# Mutating a minibinder against a peptidoglycan DD-metalloendopeptidase

The starting design is a 72-residue minibinder that lays its third strand alongside a strand of the target, a peptidoglycan DD-metalloendopeptidase family protein from Heliomicrobium undosum.

Target sequence: MIKGTTGEPVTHWGSPGYVTKVDATVGLVAIYCSDINETIFYRHMNSIQSGIQQGSYVSHGQQIGTEGSKGNSSGTHLHCGVEWASKTSDASGSDSDFTSQNIYYAMQYFGY

Starting binder: SAKSILVNEFGAEPISAEEAKKALRHEEEILEELDEYDFNAFRLEKDGKSLIVLIIYDHENGSASMDFFLIR

Computed backbone of the complex, before any changes:
């Protein structure tokens, strides 16, 4: 019932990058932002835009899919995030590993 | 730091591990990660919806993730 109202566009809120992974069965797209060595991922999407495949370049604000809700009744409509990518030296694994830019982008996207 | 930005600039509420797991009880994959890794958790409320934010630390591999869960 409530899941039939999902479908809002998901746009790439992070720094521009290249798609490194697509898995339509779980609504997953991962985008590597090489300028800042961070990967931004999106999960649970109902659909993924045509032309989004491994190697695709994605601009900030480009639509990549639509929000989904895979039968869960908790109302989770989007799970996304930021991960460090390869080429990082052994850091502490700390909250200082993230650039502030993608944090501000994420908060702006969610309306905060 | 990421914690400072979330709390001080955006007013995120730090929440306990138990409260985070309760909020995300239907996200079984993430719950397994929260049992395995150190993490910090936060909640923001706006316009009748909740945003749960996790910072998950993989100290063994020297990496971290920040996860956002939009719950309507």
């Amino acid at each position: 019932m409530i899941k039939g109202t999902t479908g809002e566009p998901v746009t790439h809120w992070g720094s521009p990058g290249y798609v490194t992974k697509v898995d339509a069965t779980v609504g997953l797209v991962a985008i590597y932002c090489s300028d800042i060595n961070e990967t931004i991922f999106y999960r649970h999407m109902n659909s993924i835009q045509s032309g989004i495949q491994q190697g695709s370049y994605v601009s900030h604000g480009q639509q990549i899919g639509t929000e989904g809700s895979k039968g869960n009744s908790s109302g989770t409509h989007l799970h996304c995030g930021v991960e460090w990518a390869s080429k990082t030296s052994d850091a502490s694994g700390s909250d200082s590993d993230f650039t502030s830019q993608n944090i501000y982008y994420a908060m702006q996207y969610f309306g905060y | 730091s990421a914690k400072s930005i979330l709390v001080n600039e955006f007013g995120a509420e730090p929440i306990s591990a138990e409260e985070a797991k309760k909020a995300l009880r239907h996200e079984e994959e993430i719950l397994e990660e929260l049992d395995e890794y150190d993490f910090n958790a936060f909640r923001l409320e706006k316009d009748g919806k909740s945003l749960i934010v996790l910072i998950i630390y993989d100290h063994e591999n020297g990496s971290a993730s920040m996860d956002f869960f939009l719950i309507r």

Binder Met66, Phe68 and Leu70 form backbone hydrogen bonds with target Val82, Cys80 and Leu78. The binder's first helix lies against target Asp95, Ile103, Tyr104 and Met107, and its Glu29 makes a salt bridge with target Arg43.

All structures and binding changes here are computed, and none has been confirmed by measurement. Each mutant is compared with the parent sequence, the best design up to that point. Mutations are always in the binder, and the residues they contact are the target's.

## Isoleucine in place of Phe69

Phe69, on the third strand, rests against target His79. What happens to binding with isoleucine here?

Result: Predicted binding stays put, and the parent sequence is kept. Ile69 only grazes target His77, Leu78 and His79, which suggests that the aromatic contact contributes little.

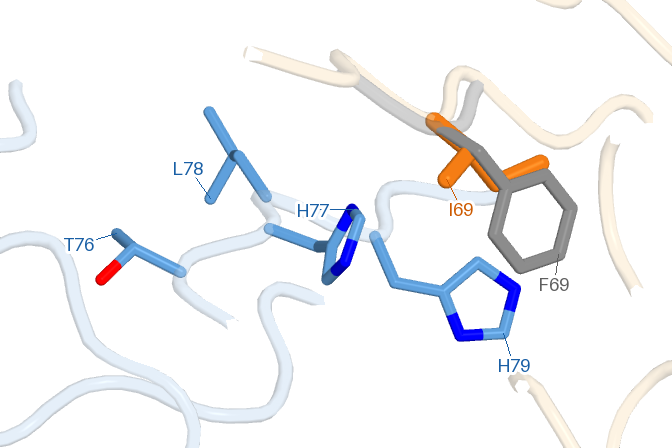
Isoleucine in place of Phe69 near target His77, Leu78 and His79, with the old side chain gray, the new one orange and target residues blue. The close-ups each come from a single predicted structure, whose polar contacts are dashed; only those that persist from model to model count as bonds in the text.

## Valine in place of Lys3, aspartate in place of Phe69, leucine in place of Ile71

Lys3, in the first helix, touches target Asp95, Phe69 meets His79, and Ile71 has no lasting partner. Do these mutations push affinity up or down?

Result: Neither direction, the prediction suggests, so none is kept. Val3 still touches Asp95, Asp69 skims His77 and Leu78, and Leu71 stays out of the interface. Opposing effects could be hidden in the combination.

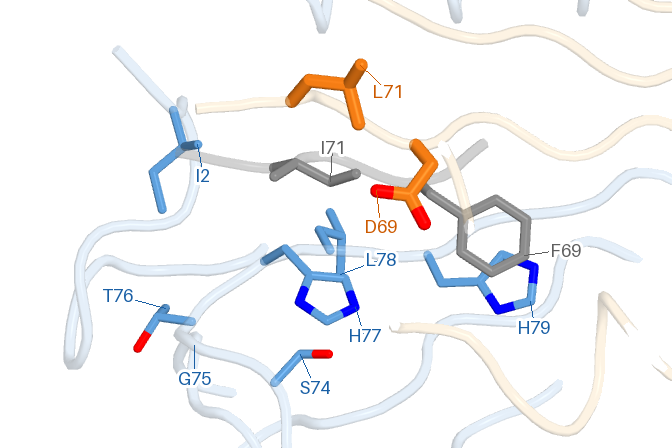
Aspartate in place of Phe69 and leucine in place of Ile71, with target Thr76, His77, Leu78 and His79.

## Glutamine in place of Ser1

Ser1, at the binder's tip, brushes target Asp95. Does glutamine impair binding?

Result: No; modelled binding is left intact, and the parent sequence stands. Gln1 reaches Asp95 just as faintly, so the longer side chain seems to add nothing.

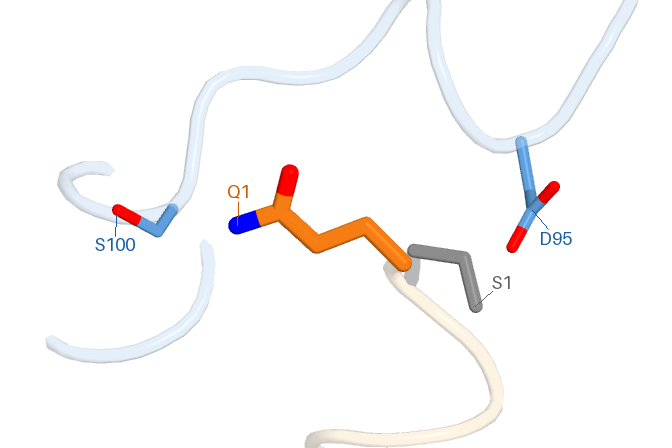
Glutamine in place of Ser1, with target Asp95 and Ser100.

## Valine in place of Ser65, aspartate in place of Phe69

Ser65, on the third strand, lightly touches target Val82, Glu83 and Phe98, while Phe69 lies against His79. What happens to binding when both change?

Result: Expected binding holds level, and neither mutation is kept. Val65 settles against Phe41 and Glu83, while Asp69 only grazes His77. Position 69 again appears tolerant.

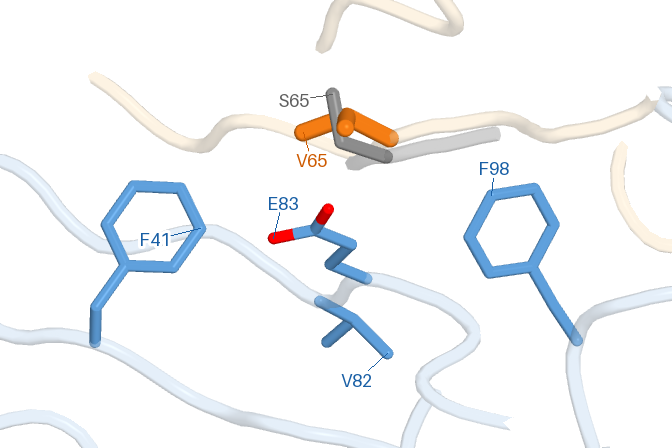
Valine in place of Ser65, with target Phe41, Val82, Glu83 and Phe98.

## Lysine in place of Ala2, tryptophan in place of Ser65

Ala2, in the first helix, contacts target Asp95, and Ser65 skims Val82, Glu83 and Phe98. Do larger side chains move affinity up or down?

Result: Neither way in the prediction, so the parent sequence stays. Lys2 hydrogen-bonds to Asp95 and Phe98 and reaches Thr99, Ser100 and Ile103, while Trp65 leans on Glu83. Binder Lys3 and Ile5 lose contacts, perhaps offsetting these gains.

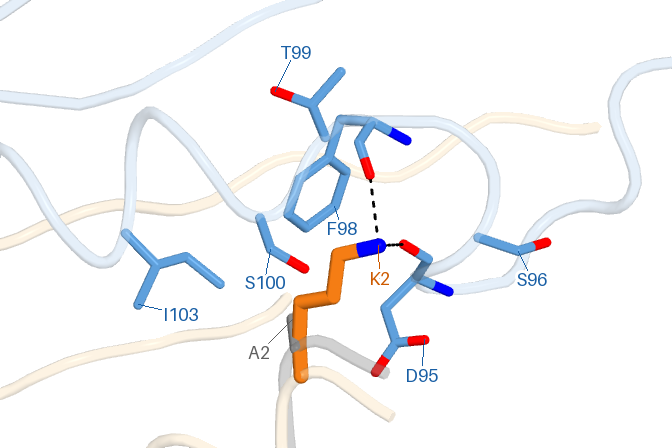
Lysine in place of Ala2, with target Asp95, Phe98, Thr99, Ser100 and Ile103.

## Threonine in place of Ser63

Ser63, on the third strand, makes glancing contact with target Gly93. Does threonine weaken binding?

Result: No; computed binding is about the same, and serine stays. Thr63 is equally marginal beside Gly93, its extra methyl group apparently finding no partner.

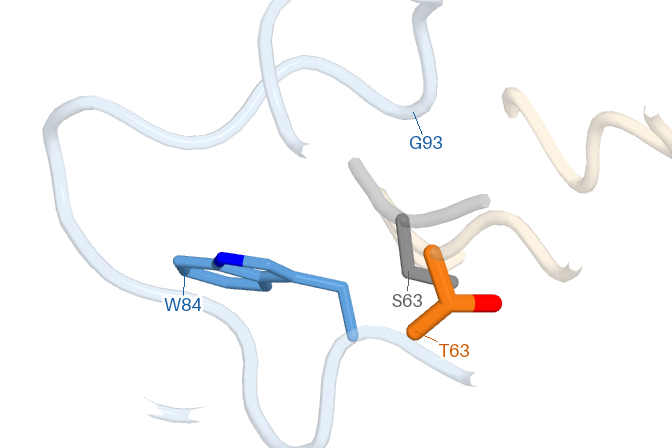
Threonine in place of Ser63, with target Trp84 and Gly93.

## Alanine in place of Ser65

Ser65 sits just within reach of target Val82, Glu83 and Phe98. What happens when alanine removes its hydroxyl?

Result: Predicted binding hardly moves, and the parent sequence is retained. Ala65 brushes the same residues, so the hydroxyl looks dispensable.

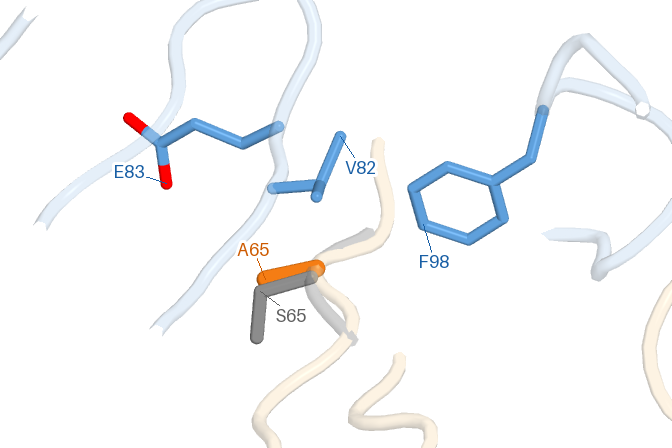
Alanine in place of Ser65, with target Val82, Glu83 and Phe98.

## Aspartate in place of His26, methionine in place of Phe68

His26, in a loop, touches target Ser74. Phe68 nestles among target Trp13, Cys80, Gly81, Ala106 and Phe110. Does this pair raise or lower affinity?

Result: Neither, according to the model, and both are set aside. Asp26 still meets Ser74. Met68 keeps the backbone bond to Cys80 and contacts Ala106, Met107 and Phe110, suggesting that a flexible hydrophobic chain can stand in for the ring.

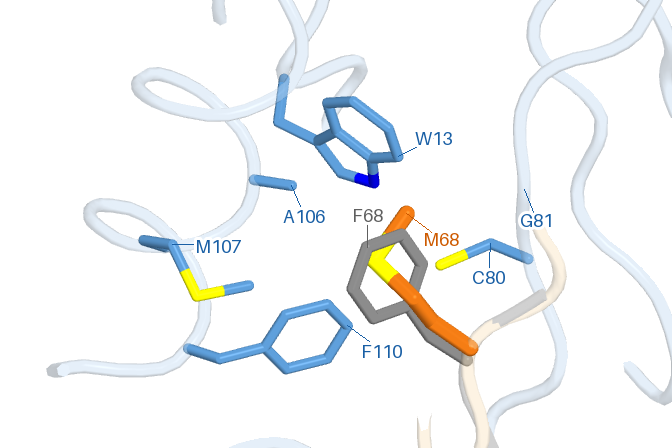
Methionine in place of Phe68, with target Trp13, Cys80, Ala106, Met107 and Phe110.

## Asparagine in place of Ser65

Ser65 has only faint contact with target Val82, Glu83 and Phe98. Does asparagine impair binding?

Result: No; binding is predicted to remain much as it was, and the parent sequence stands. Asn65 rests against Glu83, but that closer contact seems to be worth little.

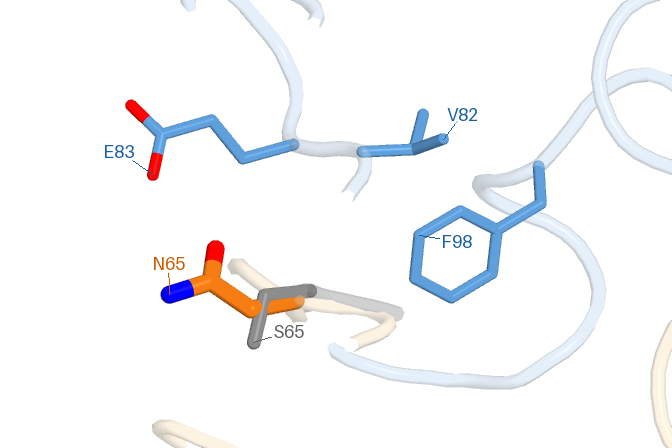
Asparagine in place of Ser65, with target Val82, Glu83 and Phe98.

## Asparagine in place of His26

His26 lies against target Ser74. What happens to binding with asparagine in this loop?

Result: Modelled binding stays put, so histidine remains. Asn26 shifts to Ser73, probably trading one modest loop contact for another.

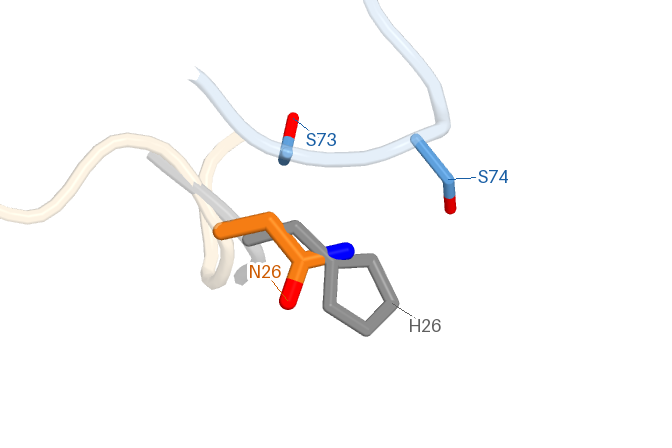
Asparagine in place of His26, with target Ser73 and Ser74.

## Glycine in place of Ala17, threonine in place of Ser65

Ala17, in the second helix, has no stable contact with the target, and Ser65 grazes Val82, Glu83 and Phe98. Does affinity go up or down?

Result: Neither, it seems from the prediction, and the parent sequence is kept. Gly17 also lacks a partner, while Thr65 meets Glu83. Position 65 appears to accept a wide range of sizes and polarities.

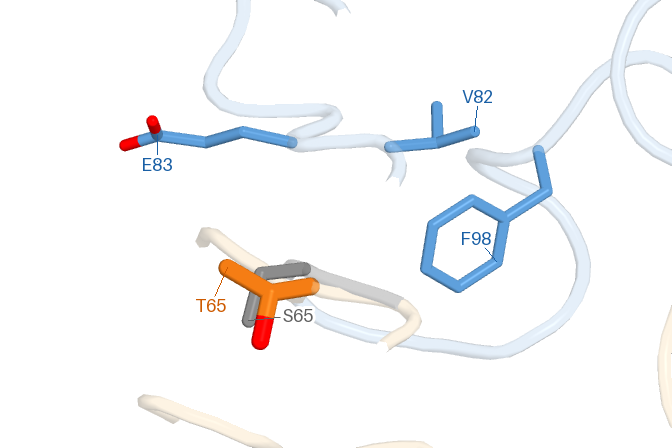
Threonine in place of Ser65, with target Val82, Glu83 and Phe98.

## Arginine in place of Met66

Met66 pairs its backbone with target Val82 and sets its side chain against Phe98 and Ile103. Does arginine impair binding?

Result: No; expected binding is about unchanged, and methionine stays. Arg66 loses Ile103 but keeps Phe98 and the backbone bond. Its long hydrocarbon stem may partly mimic methionine.

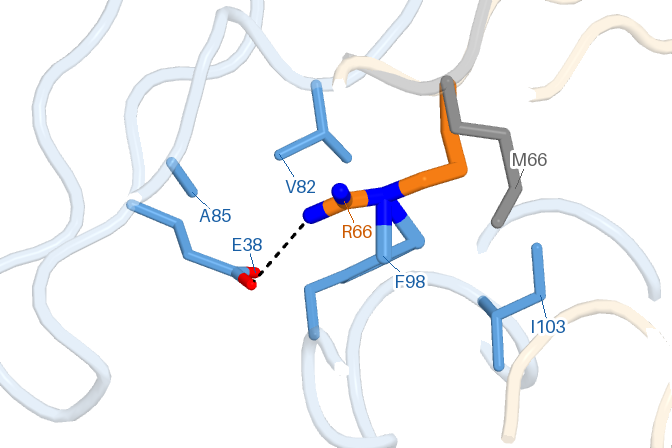
Arginine in place of Met66, with target Val82, Phe98 and Ile103.

## Isoleucine in place of Ala2, histidine in place of Asp67

Ala2 touches target Asp95, and Asp67, on the third strand, hydrogen-bonds to His79. What happens to binding when both are replaced?

Result: Predicted binding increases, and this mutant becomes the parent sequence. Ile2 reaches Trp84, Phe98 and Ile103, keeps Asp95 and adds a backbone hydrogen bond to it. His67 retains the bond to His79 and gains contact with Phe41. Both plausibly cover more hydrophobic surface, but their contributions cannot be separated.

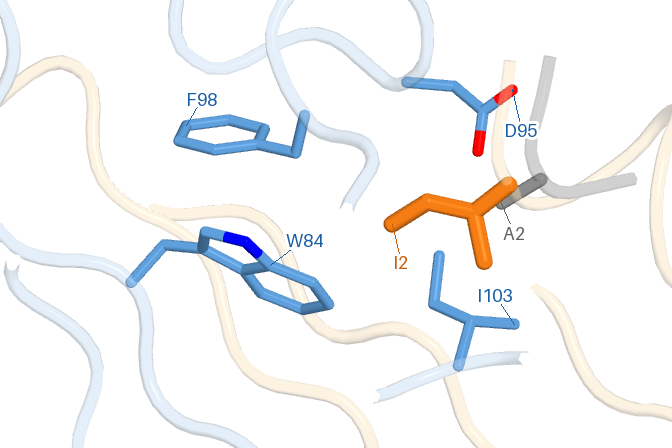
Isoleucine in place of Ala2, with target Trp84, Asp95, Phe98 and Ile103.

## Valine in place of Lys3

In the new parent sequence, Lys3 touches target Asp95 and hydrogen-bonds to it through the backbone. Does valine push affinity up or down?

Result: Up, in the prediction, and Val3 is carried forward. It keeps both interactions, so local contacts do not explain the gain. Valine brought no benefit in the earlier triple mutant, so its effect may depend on Ile2 next door, or may have been masked there.

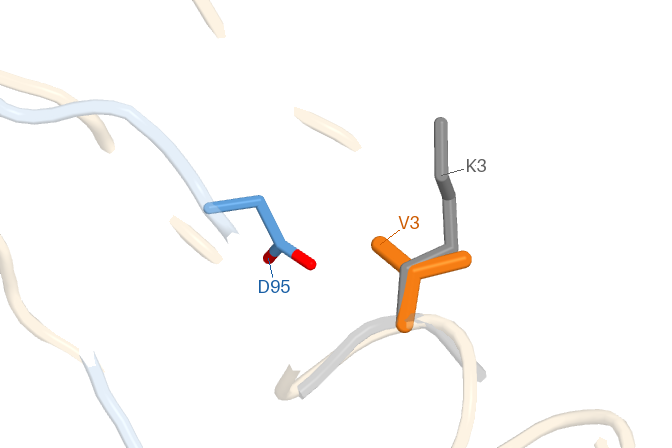
Valine in place of Lys3, with target Asp95.

## Leucine in place of Tyr57

Tyr57, on the second strand, lies against target Ser94 and Asp95 and hydrogen-bonds to the latter. Does leucine impair binding?

Result: No; computed binding is left roughly intact, and tyrosine stays. Leu57 merely skims Gly93 and Ser94, and binder Ile2 loses its backbone bond to Asp95. The contacts do not explain why these losses cost so little.

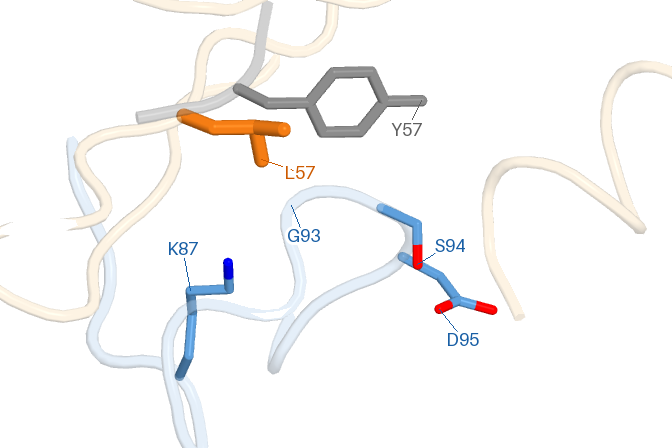
Leucine in place of Tyr57, with target Gly93, Ser94 and Asp95.

## Arginine in place of Ser1

Ser1 now sits against target Asp95 and hydrogen-bonds to it. What happens to binding with arginine here?

Result: Binding is predicted to decrease, and the mutation is dropped. Arg1 loses the hydrogen bond and only brushes Asp95, Ser96 and Thr99, forming no salt bridge. Serine's bond probably matters in this parent sequence; it was absent when glutamine was tolerated here.

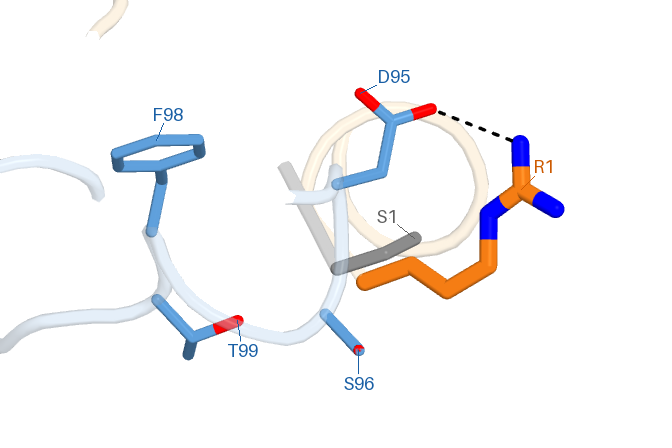
Arginine in place of Ser1, with target Asp95, Ser96 and Thr99.

## Alanine in place of Leu70

Leu70, on the third strand, contacts target Lys3, Gly4 and Phe110 and pairs its backbone with His77 and Leu78. Does alanine send affinity up or down?

Result: Neither direction in the model, so leucine remains. Ala70 gives up those side-chain contacts but touches His77 and keeps the strand pairing, which may be this position's main job.

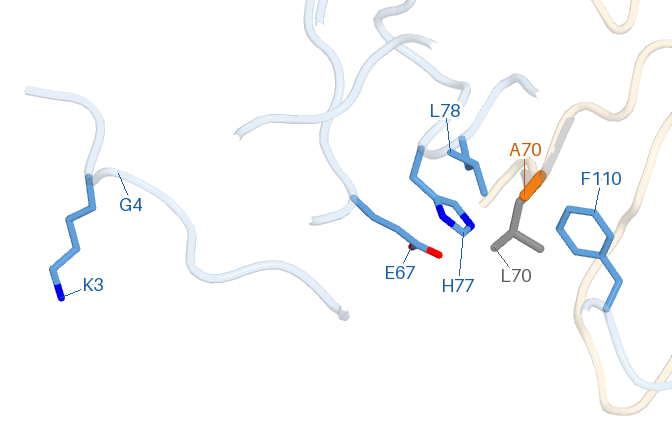
Alanine in place of Leu70, with target Lys3, Gly4, His77, Leu78 and Phe110.

## Threonine in place of Ile5, threonine in place of Ser63, methionine in place of Phe68

Ile5, in the first helix, contacts target Ile103 and Tyr104. Ser63 grazes Trp84, Ala85, Ser86, Gly93 and Phe98, while Phe68 lies against Cys80, Gly81, Ala106, Met107 and Phe110. Do these mutations impair binding?

Result: No, they improve predicted binding, and all three are kept. Thr5 retains only Tyr104, and Thr63 settles against Ala85. Met68 reaches Trp13 and holds Cys80, Ala106 and Phe110. A better fit at 63 or 68 is possible, but both mutations appeared in earlier neutral mutants and Thr5 is untested alone, so none can take the credit.

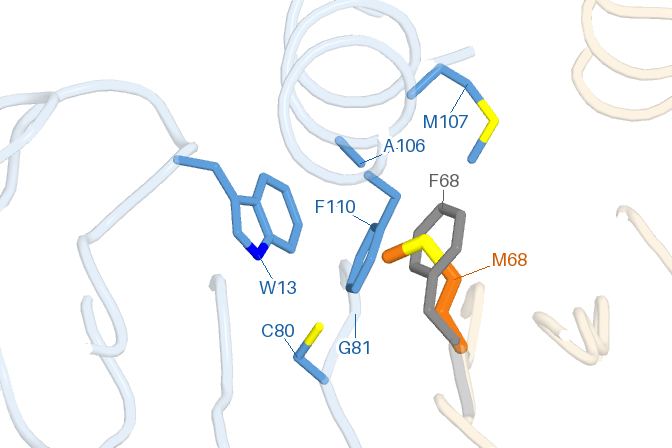
Methionine in place of Phe68, with target Trp13, Cys80, Ala106 and Phe110.

## The final design

This last mutant is the best overall. It carries Ile2, Val3, Thr5, Thr63, His67 and Met68, and is predicted to bind far better than the starting design, with a confidently modelled interface.

Final binder: SIVSTLVNEFGAEPISAEEAKKALRHEEEILEELDEYDFNAFRLEKDGKSLIVLIIYDHENGTASMHMFLIR

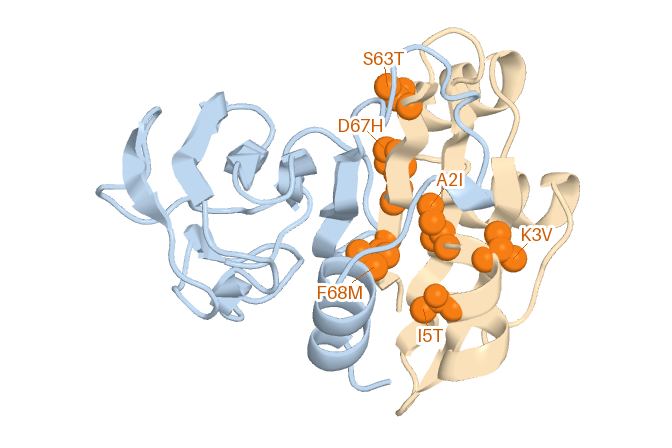
The final complex, with the target pale blue, the binder pale orange and side chains that differ from the start as orange spheres.

## What the target wants from a binder

The predictions favor a binder strand, positions 64 to 70, whose backbone pairs with the target between His77 and Trp84. Along it they favor a hydrophobic side chain at 68, methionine or phenylalanine, facing target Ala106 and Phe110. The best design also has histidine at 67, bonding to target His79 while touching Phe41.

At the start of the first helix, they favor small, hydrogen-bonding Ser1, hydrophobic Ile2 and compact Val3 around target Asp95, with Ile2 extending to target Trp84, Phe98 and Ile103. Binder Leu6, Phe10, Leu44 and Leu51 cover the target patch of Tyr104, Met107, Phe110 and Tyr112, and binder Glu29 pairs with target Arg43, though none of these binder positions was mutated.

Binder positions 26, 57, 65, 66, 69 and 70 tolerate the replacements tried, with no predicted gain. The predictions argue against arginine at position 1, and against assuming that a positive charge near target Asp95, or simply more contact, will strengthen binding.